Interviewer: The target is large ribosomal subunit protein uL29 from Candidatus Aminicenantes bacterium.

Target sequence: MKAKEIRAMPQSEIESKISEFQDKLFKQRIQKSLGQTENPYKIKQTKKDIARLLTILAEKRSENGESEPNTKNTPTGKEK

Starting nanobody, numbered sequentially: QVQLVESGGGSVQAGGSLRLSCAASGVTLSDVDMGWFRQAPGKQREFVAAIDVFFRRIYYADSVKGRFTITRDNAKNTMYLQMDSLKPEDTAVYYCNAIVERGPAHDETYWGQGTQVTVSS

Structure prediction before any mutation:
């Protein structure tokens, strides 16, 4: 993902993407260890995307002057 | 020369506990992704547990979640798998594994020799 695209996202969407990509990285790692991956560069790309998401999230929190992370209200909750 | 050596396997009764060790040389465990896999006779190797070093996340297979605990001791360059509430279905050869980055799009995967775990009912 490009930094410009991420900066256009609200904080809650950035947090959701981080969780999504961490799960993606886990699946990619399992596939690689079992010899099932066709493109080992994908792990590197996923790590870079997560790092970029984390950096921009920290920037947005700093711009808003927030001192407390909003982890209790993460999008990991169940919904109907 | 990366080497991974598993130890701590053996035979226990169902409900028992074992602790496996994976001693590493030629690599610093705190710098690489590490995991445990297992292979029962006549079956494919399957995932058990892993540590993601970059994001400090730990993953478990659903079949072992709540019973197994993966940890590491950086001073000893050793990873552990604490296995509690063992079942006959946990009988397998257990392997530790490491993924080492050598460059852009160039990761190398290393395996230990395996240690046998046998759980009798």

Designer: All structures and binding outcomes here are computed from modelled interfaces, not measured.

Interviewer: What does F54->A + R57->K do in the nanobody's CDR2?

Designer: Predicted binding is about the same, so the starting design remains the baseline. F54 only grazes the target, leaving little to lose. K57 keeps arginine's hydrogen bond to target Q22, but loses the packing there and the salt bridge to target D23.

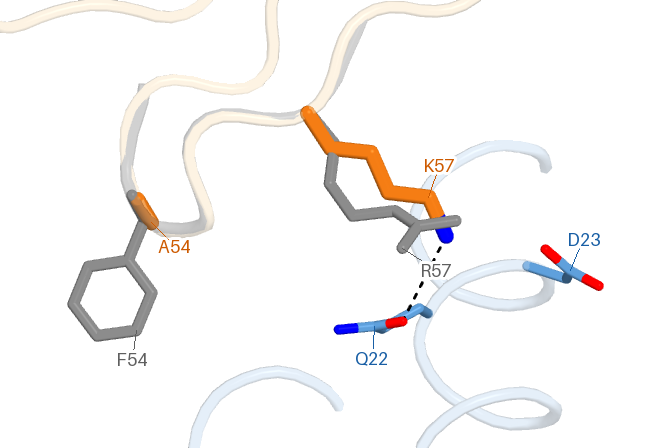
R57->K + F54->A near target Q22 and D23, with old side chains gray, new ones orange and target residues blue. Each close-up shows one of several predicted models, with close polar atoms joined by dashes; the text follows the consensus of the predictions, so the two can differ.

Interviewer: And P104->L + A105->V in CDR3?

Designer: The prediction hardly changes, and neither is kept. The pose shifts, V105 loses alanine's packing against target Y41, and L104 only brushes target K44. The extra hydrophobic bulk finds no steady partner.

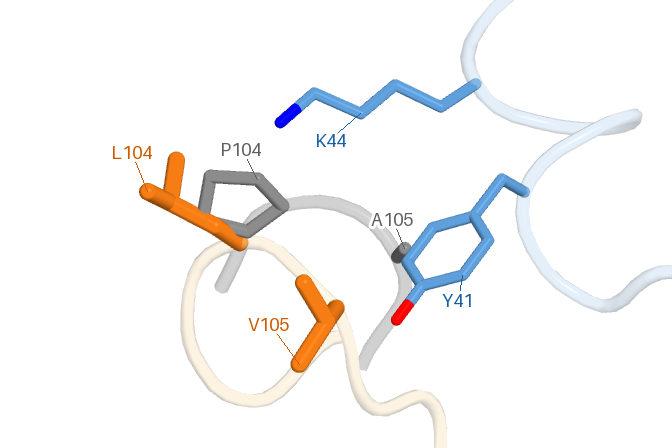
P104->L + A105->V with target Y41 and K44.

Interviewer: What about lengthening a CDR3 acid, D107->E?

Designer: It ties with the baseline, which stays. Aspartate has only glancing contacts, while glutamate gains a backbone hydrogen bond with target K32. However, the pose moves, and binder R57 loses its salt bridge and I99 its packing on target R29, perhaps cancelling the gain.

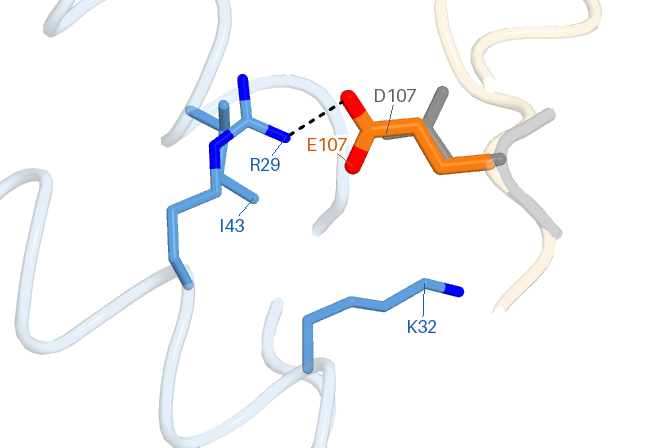
D107->E with target R29, K32 and I43.

Interviewer: How does D33->I + T109->P fare?

Designer: It is a better predicted binder and becomes the baseline. In CDR1, I33 gives up aspartate's salt bridges to target R29 and K47 but still packs against R29. In CDR3, P109 rests on target S33, where threonine merely skimmed target K32. Binder A50 now meets target F26, and some hydrogen bonds are exchanged. Closer packing may outweigh the lost charge pairs, but neither replacement can take the credit alone.

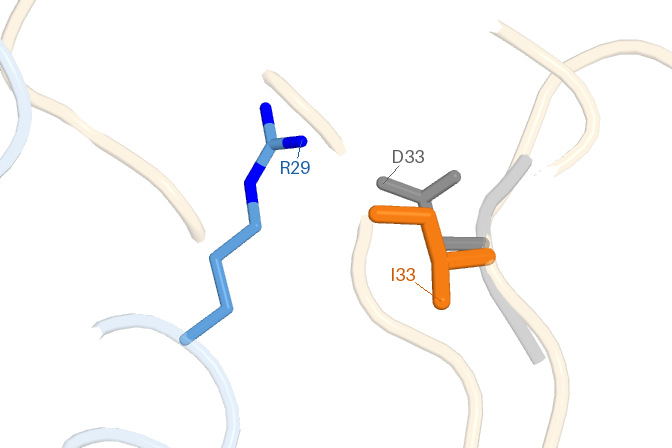
D33->I beside target R29.

Interviewer: What does D107->E do on this baseline?

Designer: Here it gives a poorer predicted binder and is dropped. Binder D107 now packs against target R29 and K32 and forms salt bridges with R29 and K47. Glutamate keeps the bridges but loses the packing, and binder P104 loses its backbone hydrogen bond with K47. The shorter acid seems to fit this arrangement more snugly.

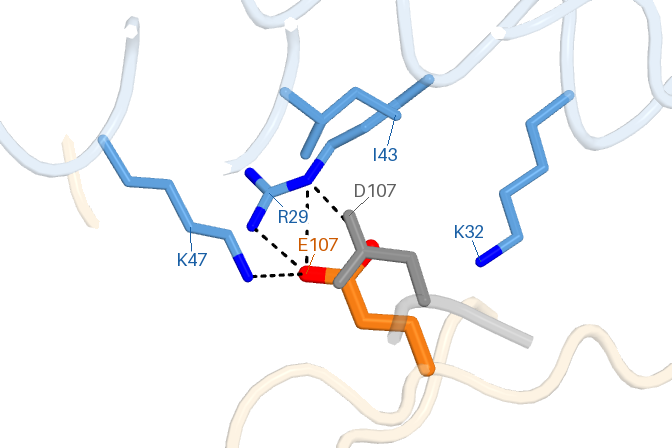
D107->E among target R29, K32, I43 and K47.

Interviewer: And I33->K + A105->V?

Designer: The pair makes a poorer predicted binder, with no reliable pose, so the baseline holds. I33 had packed on target R29, and A105 on target K44. Lysine beside arginine could be repelled, though valine may also contribute.

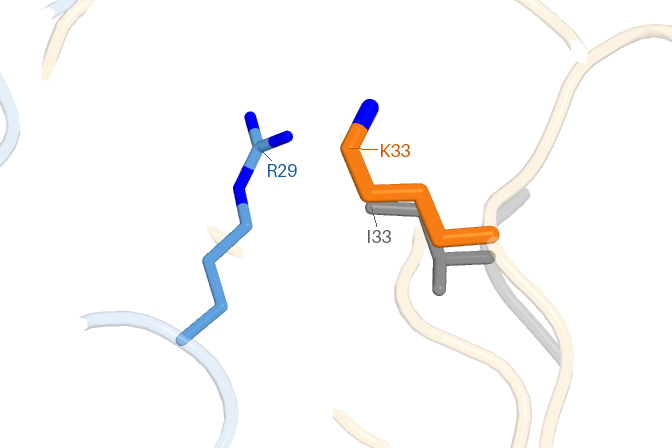
I33->K beside target R29.

Interviewer: What happens with L29->E in the nanobody's CDR1?

Designer: We get a better predicted binder, and it is carried forward. Neither side chain touches the target steadily. Elsewhere, binder I33 gains packing on target F26 while F55 loses target L25. The contacts don't explain the gain, though added negative charge might suit such a basic target.

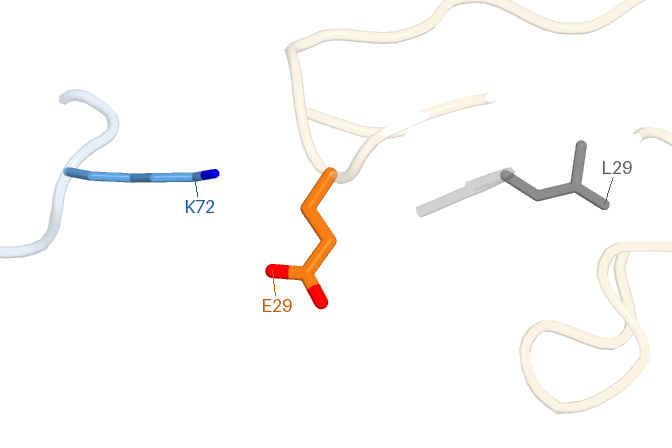
L29->E shown with target K72.

Interviewer: How about two large aromatics, D52->W + G103->Y?

Designer: They yield a poorer predicted binder and are set aside. In CDR2, W52 packs on target Q22, L25 and F26, where aspartate hardly made contact. But the pose shifts, binder residues 103 and 104 lose their backbone hydrogen bonds with target K47, and F55 leaves target I50. The new packing apparently fails to compensate.

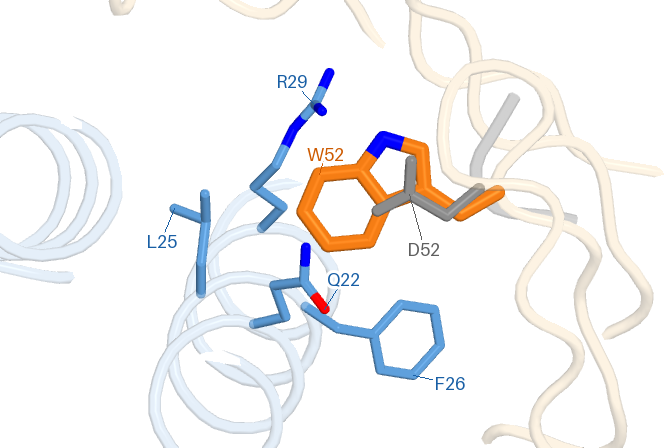
D52->W with target Q22, L25, F26 and R29.

Interviewer: What comes of F54->L + I99->Q?

Designer: A poorer predicted binder, so neither stays. Position 54 remains marginal. In CDR3, Q99 trades isoleucine's packing on target R29 for hydrogen bonds to that residue's backbone and target S33. Binder F55 and D107 also lose packing. Hydrogen bonds may not repay the cost of taking a polar group out of water.

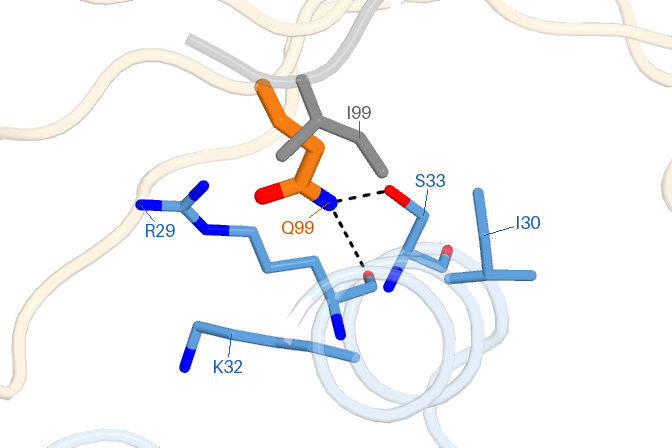
I99->Q with target R29, I30, K32 and S33.

Interviewer: And E29->Y + E101->D?

Designer: That design is a poorer predicted binder than the baseline, which stands. In CDR3, D101 preserves the salt bridges to target R29 and K47, although binder A105 slips off target K44. Y29, like glutamate, has no steady contact. Either the lost charge or the shorter acid could be responsible.

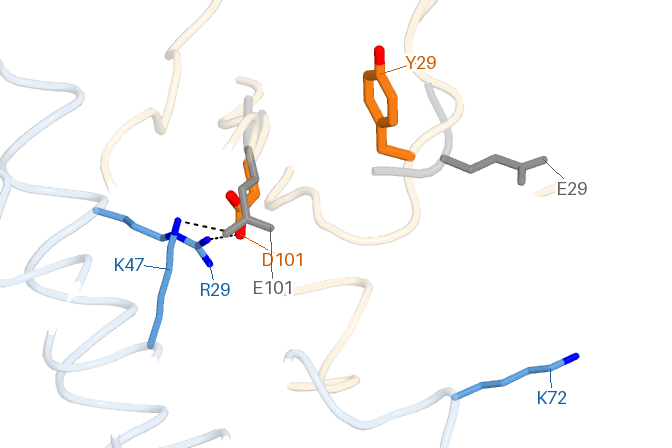
E101->D + E29->Y with target R29, K47 and K72.

Interviewer: What about trimming CDR2 with D52->G + F55->L?

Designer: It is a far poorer predicted binder and is discarded. F55 spans target Q22 and I50, whereas leucine reaches only Q22, and the pose shifts. G52 loses just a faint contact with target R29. The ring may be an anchor, but glycine could also loosen the loop.

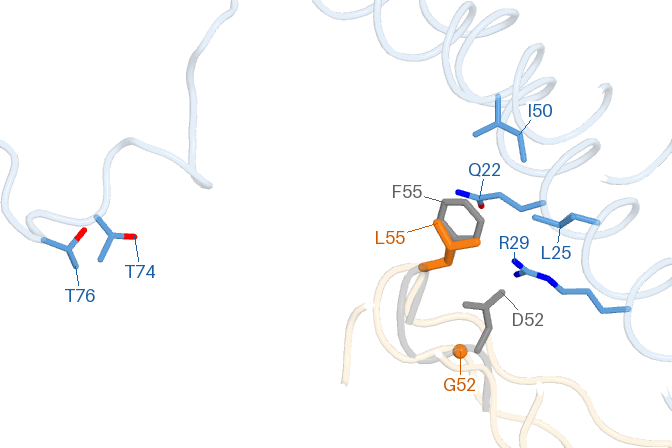
F55->L + D52->G with target Q22, L25, R29, I50, T74 and T76.

Interviewer: How does F54->A + A105->D compare?

Designer: It comes out a poorer predicted binder, leaving the baseline in place. Position 54 has no steady contact either way. D105 adds a salt bridge to the existing packing on target K44, but the pose moves and binder G103 and P104 lose their backbone hydrogen bonds with target K47. The charge pair may come at the expense of the loop's fit.

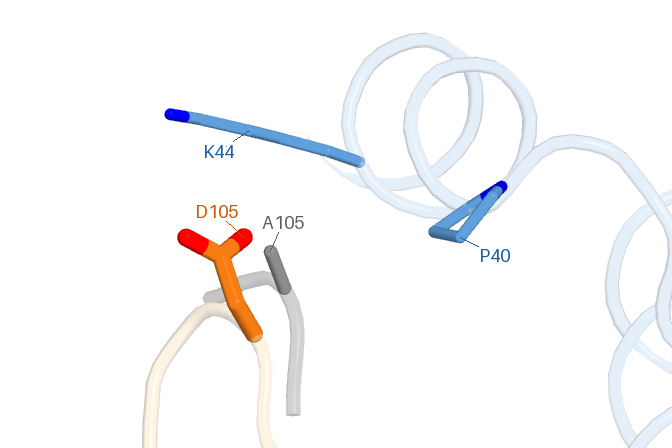
A105->D with target P40 and K44.

Interviewer: And D107->E, now with E29 in the binder?

Designer: Predicted binding is essentially level, and aspartate stays. Both acids pack on target R29 and bridge to R29 and K47. Binder G103 loses its hydrogen bond and P104 its packing, without evident cost.

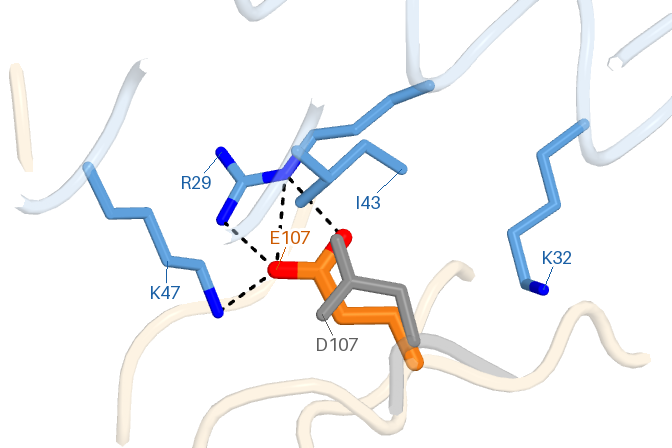
D107->E alongside target R29, K32, I43 and K47.

Interviewer: What does F55->T + I99->Q give?

Designer: A much poorer predicted binder, with no dependable pose, so it is not kept. It removes the ring that lay against target Q22 and I50 and the isoleucine against target R29. The drop is larger than in the earlier trial containing Q99, which again suggests F55 matters.

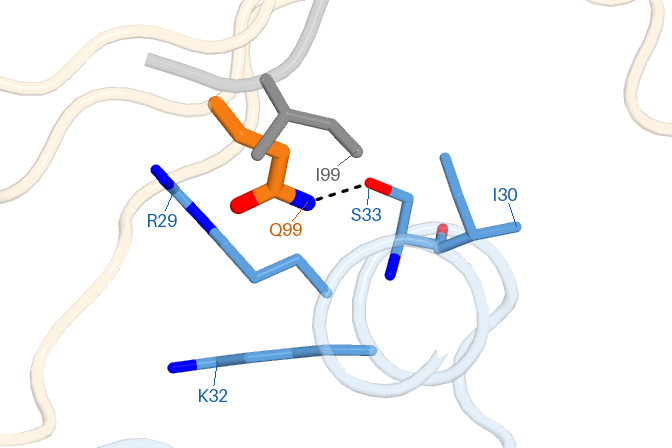
I99->Q shown with target R29, I30, K32 and S33.

Interviewer: And N97->V, at the base of CDR3?

Designer: Valine makes a poorer predicted binder, so asparagine remains. N97 only grazes target S33, and V97 has no steady contact. That small difference hardly explains the result; asparagine may help shape the loop.

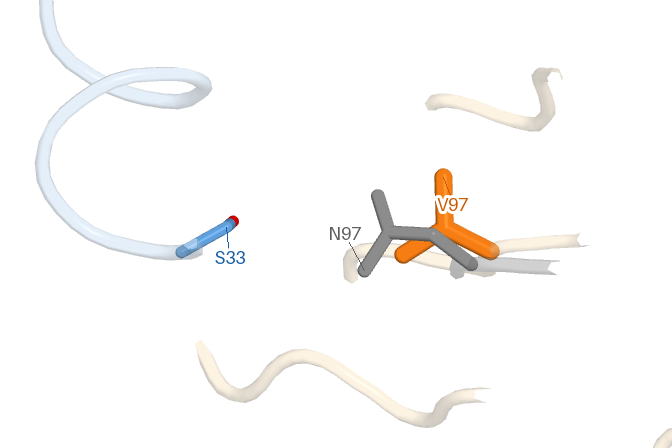
N97->V near target S33.

Interviewer: What about D31->I + R57->K?

Designer: This is a better predicted binder and takes over as the baseline. In CDR1, I31 loses aspartate's faint contact with target R29. K57 keeps the hydrogen bond to target S19, the packing on Q22 and the salt bridge to D23, and swaps a hydrogen bond to Q22 for one to S19's backbone. Lysine may fit well here, but it brought no gain when paired with A54 earlier, and its share is not isolated.

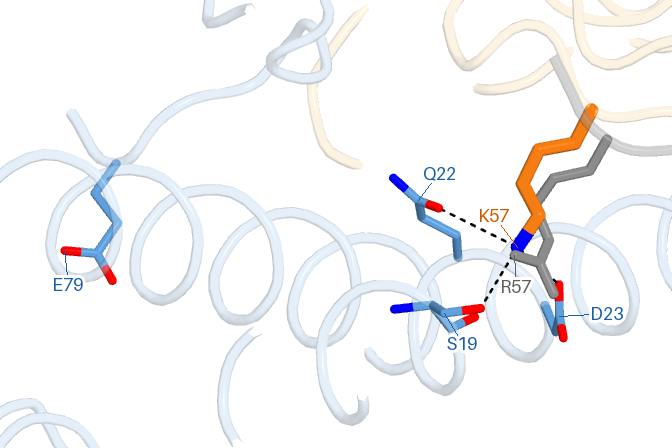
R57->K with target S19, Q22, D23 and E79.

Interviewer: And V32->I + D107->E?

Designer: There is no real predicted difference, and the baseline is retained. In CDR1, I32 loses most of valine's packing on target R29. E107 keeps aspartate's contacts and adds a backbone hydrogen bond with target K32, while binder E101 loses its bridge to R29 and G103 its bond to target K47. The changes seem to balance.

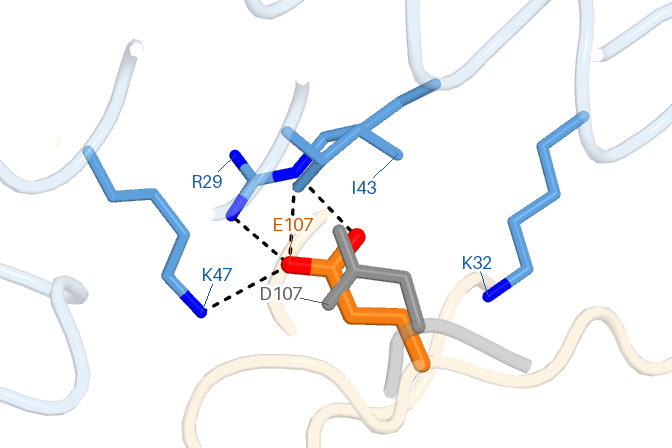
D107->E next to target R29, K32, I43 and K47.

Interviewer: Which design is best overall?

Designer: The one carrying L29->E + D31->I + D33->I + R57->K + T109->P. It is a far better predicted binder than the start, with a moderately confident interface.

Its sequence: QVQLVESGGGSVQAGGSLRLSCAASGVTESIVIMGWFRQAPGKQREFVAAIDVFFRKIYYADSVKGRFTITRDNAKNTMYLQMDSLKPEDTAVYYCNAIVERGPAHDEPYWGQGTQVTVSS

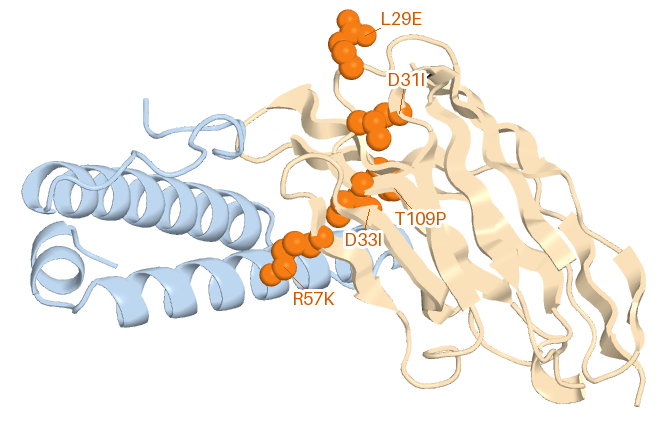
The final complex, with the target pale blue, the binder pale orange and side chains that differ from the start as orange spheres.

Interviewer: What does this target want from a binder?

Designer: The predictions favor hydrophobic cover for target F26, I30 and L34, supplied by binder I33 and A50 and framework F37 and F47. Binder P109 and W111 rest on target S33, and aromatic F55 reaches target I50. Target R29 takes nonpolar packing from binder V32, I33 and I99 and, together with target K47, salt bridges from binder E101 and D107. Binder K57 and Y59 provide a positive charge and hydrogen bonds around target S19 and D23.

They also favor glutamate at binder 29, asparagine at 97, and a compact G103, P104 and A105 against target K44 and K47. Lengthening binder D107 brings no predicted gain. On evidence from paired replacements, they argue against shrinking binder F55, placing lysine at 33 or glutamine at 99, and adding bulk or charge that displaces the CDR3 tip.